A minibinder against a porin from Gallaecimonas

The target was a Gallaecimonas porin, or possibly one domain of it, with this sequence: MKKAFVSLAILAAFSAPSFAADSFQHEVTAGYSDHTKQDNADNWGLGYRYYLESQSNAQHAYDLIPFLNHASWVQGAYLNTDFADSYSLGGRFVTQSDWVLEANYSRIDPDYGSSDDVWSVGLGKYLAQGTLLRVSYENSDFADTFGLALDHLIPVDGSEGLLLKAGIENVDYDQGDDVWVYSLGGDYFFTRAWSVGAETSWDDESEDFGWGLNTSYWFNNQANVKITYSDAEDVKGYEWGIQGTLRF

The starting design was a minibinder of 72 residues: MIEGLKPVYLVLVKHRASLGSPKIVPAYRDEDGELFVDFLGKKYYLSKISEKKAIAEDKKLQVLQAFLVEED

This is the structural model for those sequences.
């Protein structure tokens, strides 16, 4: 059933008619992930994003369009796991002066016990069309997290560019010491339609590295498939995922 | 699930180095009454703090929440 749902989302992406779409304002995403070494770790999800203004398909790698257009949006998502459901609602608002305001709310509804909430807010500034600096704060029942993040598109001849992503987080746990997390990643856009990416992180509590890889492919300006892989030091097995996106 | 054992809690856990999302796994008691989870091929012992909180003895495993399993 769960694998059939992901297969249906992929088939819908391949079956979507090739519209002469100049723009889009909606995104629907469906995905599935699992871990090779952990039973009952699979999940599937659905997401919907609405862009406050229509997004032109005329320029840029398809995955970069909302970022480079400084798009404002709202989104909702649902995630099903073996032991819980999760719901989220969030948005990004970008002012005419390129200030960025973000908020997100999530609820975890376990099969047993009571629900828990997580919320976050963010403030950012586009320093250039392809450069965004953000600070954030997240509150949960177990920790306060403060973040600093940079997204920076580097032009590379013969491609659609290299998106550099870097971050620092301080996780201030209710119980225990603060943890500092450092992350670095990049997505290389071979064409408007195709990218591969890698990311890594390190934290001062575990002192282990984590890493991930992804590839993303747009069959046209409306339909996408993305495949992900993640792993870490001192962890058995790896996590993989697949998702499909439709824009319209 | 470990065959032949009944879970006492479901716990939301994450290995600190992992880039993936936290996972909910069952927690069990061993022969000595000690609480543990089997996560990613390793056994982690837990200390209960309250109805909704537990701490792993190995600090590489973060326990984010604990949920009591109802008998019915």
């Amino acid at each position: 059933m769960k694998k059939a749902f992901v297969s249906l989302a992929i088939l819908a992406a391949f079956s979507a008619p090739s519209f002469a779409a100049d723009s889009f304002q909606h995104e629907v995403t469906a995905g599935y992930s699992d871990h090779t070494k952990q039973d009952n770790a699979d999940n599937w999800g659905l997401g919907y994003r609405y862009y406050l203004e229509s997004q032109s398909n005329a320029q840029h790698a398809y995955d970069l369009i909302p970022f480079l257009n400084h798009a404002s949006w709202v989104q909702g998502a649902y995630l099903n796991t073996d032991f819980a459901d999760s719901y989220s609602l969030g948005g990004r608002f970008v002012t005419q002066s390129d200030w960025v305001l973000e908020a997100n709310y999530s609820r975890i509804d376990p099969d047993y016990g009571s629900s828990d909430d997580v919320w976050s807010v963010g403030l950012g500034k586009y320093l250039a069309q392809g450069t965004l600096l953000r600070v954030s704060y997240e509150n949960s029942d177990f920790a306060d997290t403060f973040g600093l993040a940079l997204d920076h598109l580097i032009p590379v001849d013969g491609s659609e560019g290299l998106l550099l992503k870097a971050g620092i987080e301080n996780v201030d746990y209710d119980q225990g010491d603060d943890v500092w997390v450092y992350s670095l990643g990049g997505d290389y856009f071979f064409t408007r339609a195709w990218s591969v990416g890698a990311e890594t992180s390190w934290d001062d509590e575990s002192e282990d590295f984590g890493w991930g890889l992804n590839t993303s492919y747009w069959f046209n300006n409306q339909a996408n498939v993305k495949i992900t892989y993640s792993d870490a030091e001192d962890v058995k097995g790896y996590e993989w995922g697949i998702q499909g996106t439709l824009r319209f | 699930m470990i065959e032949g054992l009944k879970p006492v809690y479901l716990v939301l856990v994450k290995h600190r180095a992992s880039l993936g999302s936290p996972k909910i796994v069952p927690a069990y008691r061993d022969e000595d009454g000690e609480l543990f989870v089997d996560f990613l091929g390793k056994k982690y012992y837990l200390s209960k703090i309250s109805e909704k909180k537990a701490i792993a003895e190995d600090k590489k495993l973060q326990v984010l929440q604990a949920f009591l399993v109802e008998e019915d």

The site spread across several strands and loops of the porin. It offered aromatic side chains, including F83, Y112, F142 and Y173, among many acidic ones, such as D116, D208, D234 and E239. All structures and binding effects described here were computed, and confirming them would take experiments. Each mutant was made from, and compared with, the best design so far, called the parent.

The first mutation, A17D, changed a binder loop alanine that rested against target D208. With A17D in place, predicted binding fell, and the parent was kept. The mutant could not be placed reliably on the target, so its contacts were unknown. Replacing the small methyl group may have spoiled a close fit, perhaps with added repulsion between the neighboring carboxylates.

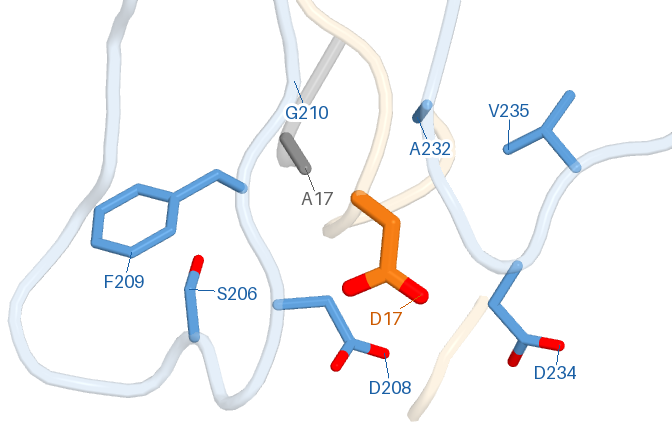
A17D is shown near target D208, G210 and D234, with the old side chain in gray, the new one in orange and target residues in blue. Throughout, dashed lines are the polar contacts of just the one model drawn; the text goes by what most predictions agree on, which may be fewer bonds.

The next mutant combined D38E and K52A. Binder D38, on strand 3, only grazed target Q38, while the loop residue K52 formed a hydrogen bond with target S114. Checked in silico, the pair looked like a wash and was not carried forward. E38 stayed at the fringe of target Q38, and A52 had no lasting contact. Elsewhere, binder S21 gained hydrogen bonds to target E239, and binder K23 bonded to the backbone of target A41. The lost bond to S114 was probably either dispensable or offset by these gains.

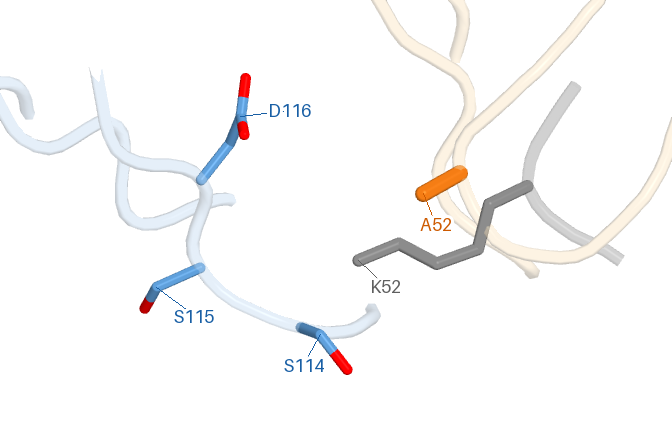
K52A is shown with target S114, S115 and D116.

H15I and F39N were also made together. H15, on binder strand 1, lay against target V235, and F39, on strand 3, against target Q38. The prediction for this pair was that binding was sharply down, and the parent stood. No dependable model of the complex emerged. Both mutations removed a flat ring from the interface, which may have cost packing, but their effects could not be separated.

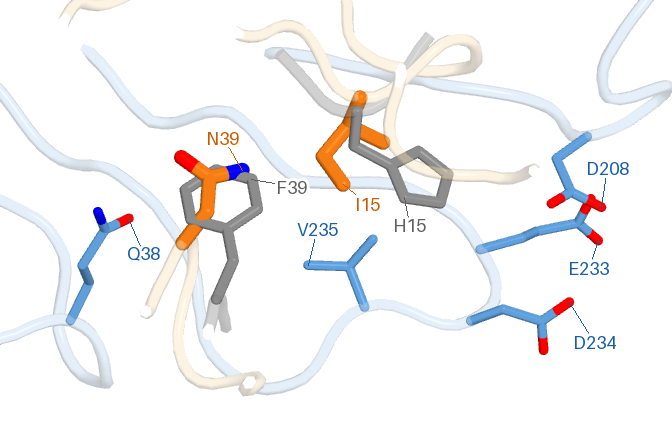
H15I and F39N are shown with target Q38, D234 and V235.

Q65N shortened a side chain on binder strand 6 that both packed against and hydrogen-bonded to target D116. The variant was expected to bind about as well as the parent, and it was set aside. Asparagine kept the hydrogen bond but gave up the packing, while binder S21 and K23 again picked up bonds to target E239 and A41, respectively. An amide of either length seemed able to serve here.

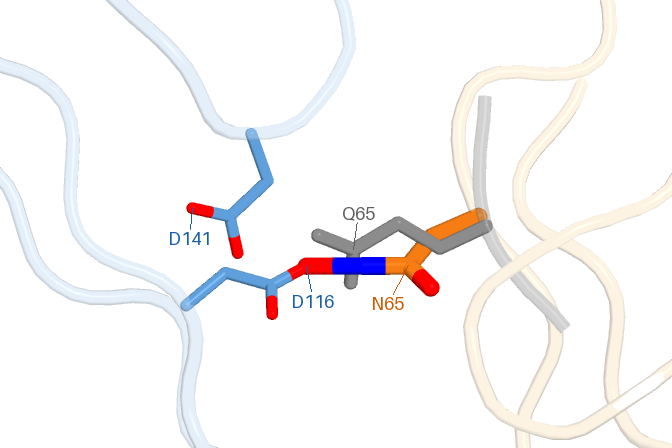
Q65N is shown with target D116 and D141.

L40Y replaced a binder loop leucine that touched target H35 and V235 and hydrogen-bonded through its backbone to target Q38. With L40Y in place, computed binding stayed level, so leucine remained. Tyrosine preserved those contacts, leaned on Q38 and added a bond between its backbone and that of target K236. Binder Q65, however, stopped packing against target D116. The position apparently had room for a ring, although the added contacts brought no net benefit.

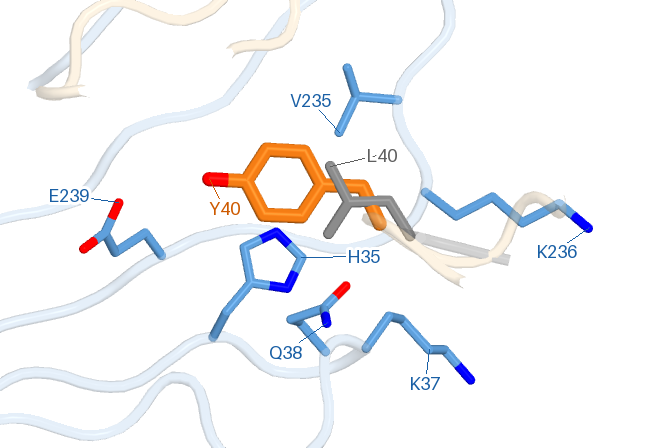
L40Y is shown with target H35, Q38, V235 and K236.

A17T put threonine in place of the binder alanine next to target D208. In silico it looked like a downgrade, and it was dropped. The bound arrangement was too uncertain to reveal contacts. Because threonine is neutral, charge alone could not explain both results at this position, and a close fit around alanine seemed the likelier common cause.

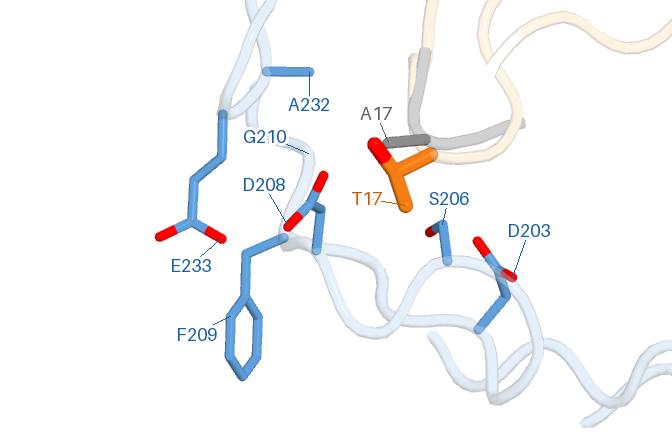
A17T is shown with target S206, D208 and G210.

A17G was then paired with L40Y, removing the binder methyl group beside target D208 and replacing the leucine that met target H35, Q38 and V235. The computed call was that binding was down, and the parent was retained. This mutant also lacked a trustworthy placement. Since L40Y alone had been neutral, suspicion fell on the glycine, though the two mutations might have acted jointly.

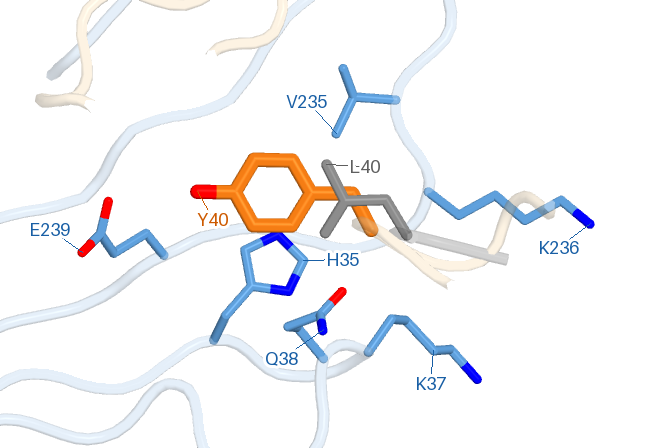
L40Y from the double mutant is shown with target H35, Q38 and V235.

A66S added a hydroxyl to a residue on binder strand 6 that had no persistent contact with the target. This variant was predicted to bind more tightly, and it became the parent. S66 itself only brushed target F142. Farther away, binder R16 gained packing against target D203 and S206, and the backbone of binder S21 bonded to target E239. Binder L40 and Q62 lost their packing against target V235 and Y173, respectively, and binder K52 lost its bond to target S114. A small shift in how the binder sat was possible, but the contacts did not clearly explain the gain.

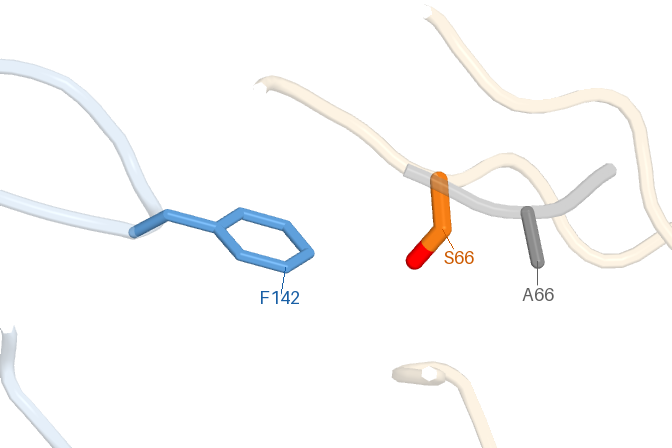
A66S is shown with target F142.

A17G was next made alone in the new parent, where the alanine still lay against target D208. With glycine in place, predicted binding fell steeply, and the mutation was discarded. The backbone of G17 hydrogen-bonded to that of target G210, and binder L19 reached target S201, but binder R16 lost its packing against target S206. The new contacts seemingly could not repay the missing methyl group and the greater flexibility that glycine gives a loop.

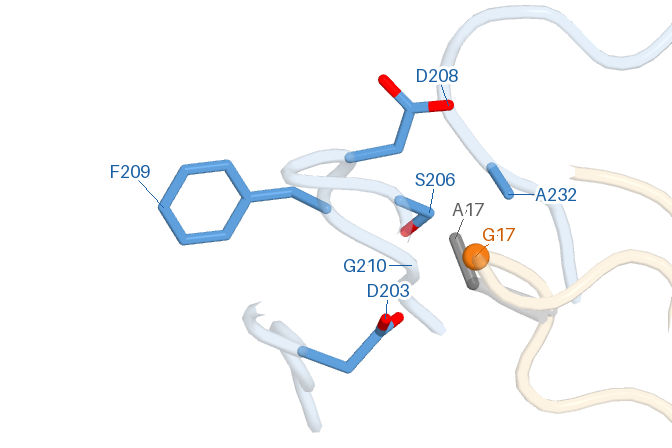
A17G is shown with target S206, D208 and G210.

K23R and Q62E came together. K23, on binder strand 2, formed a salt bridge with target E239, packed against target A41 and bonded to its backbone. Q62, on strand 6, hydrogen-bonded to target Y173. Checked computationally, the pair looked like an upgrade, and both mutations were carried forward. R23 reproduced the contacts of lysine, while E62 kept its hydrogen bond and also packed against Y173. A carboxylate is a strong acceptor for a tyrosine hydroxyl, which might have helped, but this mutant alone could not assign the credit.

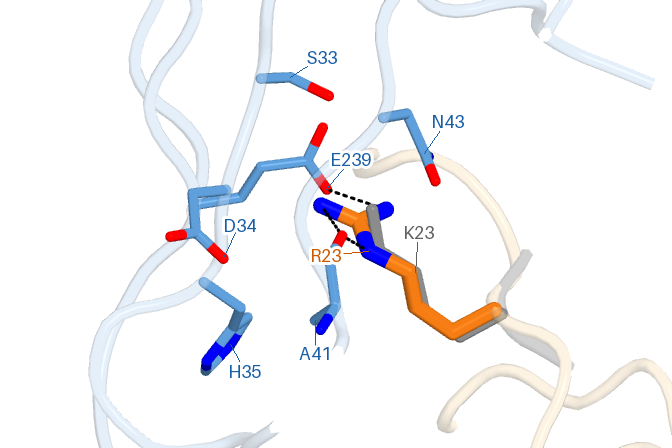
K23R is shown with target H35, A41 and E239.

G41E gave a side chain to a binder loop glycine that scarcely reached target K37. The prediction was that binding was up, and the mutant became the parent. E41 lay along K37 and formed a salt bridge with it. Although the site was acidic overall, this lysine offered a local positive charge, and pairing with it probably accounted for the gain.

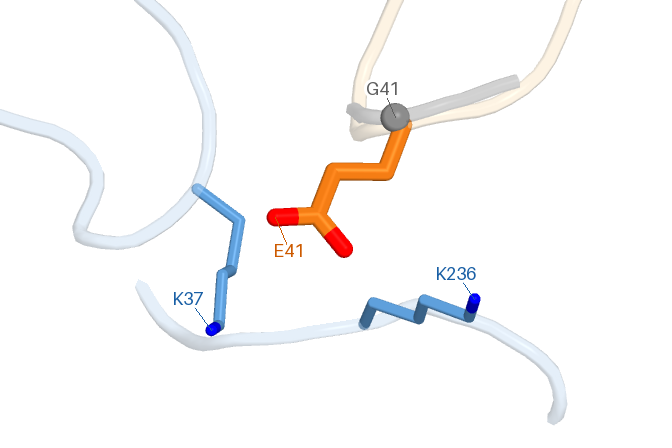
G41E is shown with target K37 and K236.

A17G was introduced into this parent too, again removing the methyl group that touched target D208. The variant was expected to bind less tightly than the parent, and alanine stayed. This time the glycine backbone bonded to target S201. Binder L19 also met S201 and binder K52 regained its bond to target S114, while binder R16 again lost its packing against target S206. The repeated loss suggested that alanine helped to hold the neighboring arginine in position.

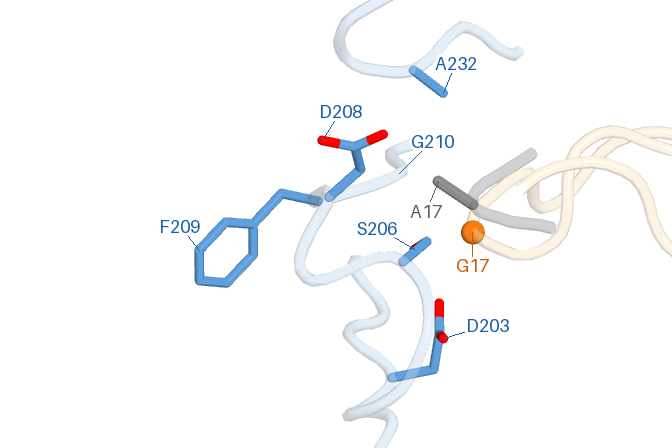
A17G is shown with target D203, S206 and D208.

R23K restored lysine where the binder's arginine engaged target A41 and E239. With R23K in place, modelled binding stayed level, and the parent kept arginine. Lysine made the same salt bridge, packing and bond to the A41 backbone, so either positive side chain appeared adequate. By inference, Q62E was the likelier source of the earlier joint gain.

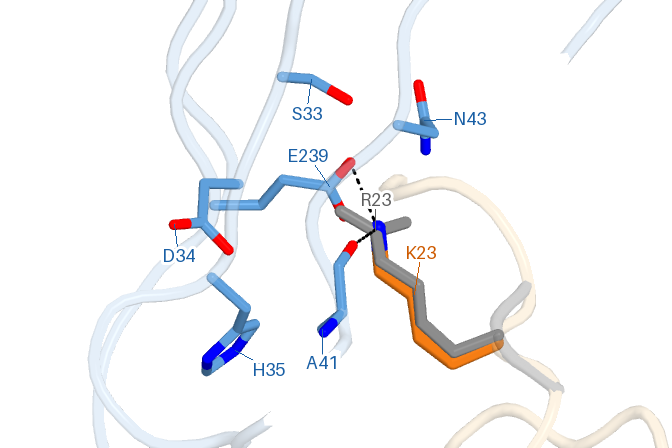
R23K is shown with target H35, A41 and E239.

I49V trimmed one carbon from an isoleucine on binder strand 4 that rested on target Q175. In silico it looked like a large downgrade, and it was not adopted. Valine made no sustained target contact, and binder I55 met Q175 instead. Binder K53 lost its packing against target D141 and its bond to that residue's backbone, and binder I24 parted from target A84. Such scattered changes suggested that isoleucine helped to seat a wider part of the binder.

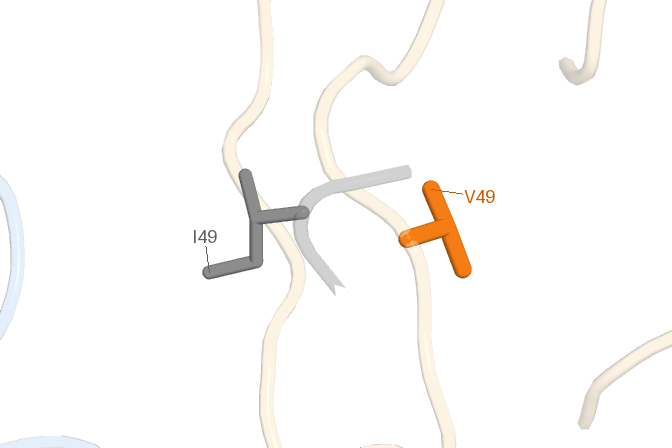
I49V is shown with the old binder laid onto the new pose and no target residue near enough to be drawn.

P26R replaced a proline on binder strand 2 that sat against target F83. The computed call was that binding was far down, and proline was kept. Arginine still touched F83, and binder K59 gained a salt bridge to target E205. However, binder M1 left F83, binder E41 no longer packed against target K37, and binder K53 lost its salt bridge to target D174. A long, charged side chain was probably a poor substitute for a compact ring on this nonpolar patch.

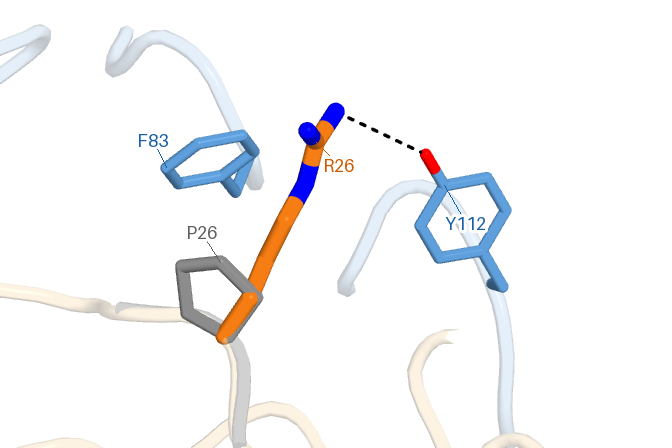
P26R is shown with target F83 and Y112.

The best design overall carried K23R, G41E, Q62E and A66S, and its predicted binding was far better than that of the starting design, with a confidently modelled interface. Its sequence was: MIEGLKPVYLVLVKHRASLGSPRIVPAYRDEDGELFVDFLEKKYYLSKISEKKAIAEDKKLEVLQSFLVEED

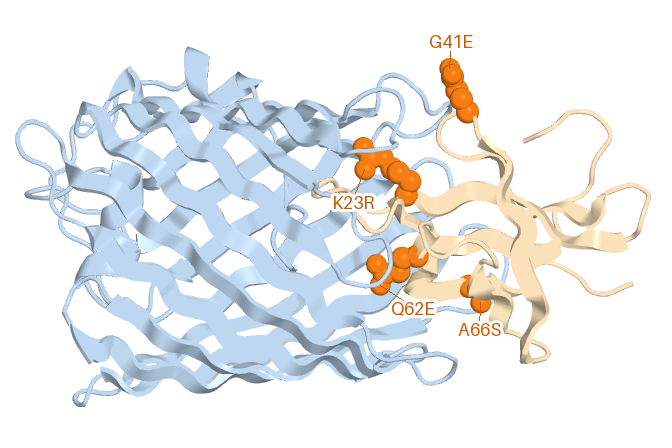
The final complex is shown with the target in pale blue, the binder in pale orange and the side chains that differ from the start as orange spheres.

Taken together, the predictions favored a binder that covered the target's aromatic residues with nonpolar side chains. Binder M1, L10, I24 and P26 gathered on target F83, binder L10 and V69 on target Y112, and binder I55 and V63 on target F142. Binder L19 lay against target W211 and its neighbors, and binder F67 against target I108 and P110. Charges were matched locally, with lysine or arginine at binder position 23 for target E239, binder K53 and K60 for target aspartates, and glutamate at binder position 41 for target K37. Binder R16 and E62 both engaged target Y173. Many of these positions were never varied, so their importance was inferred from contacts alone.

Among the binder positions that were varied, the predictions favored alanine at 17, proline at 26, glutamate at 41, isoleucine at 49, serine at 66 and probably glutamate at 62. They tolerated tyrosine at 40, asparagine at 65 and the combination of D38E with K52A. They weighed against either enlarging or removing the side chain at 17, shortening I49, placing arginine at 26 and making H15I and F39N together.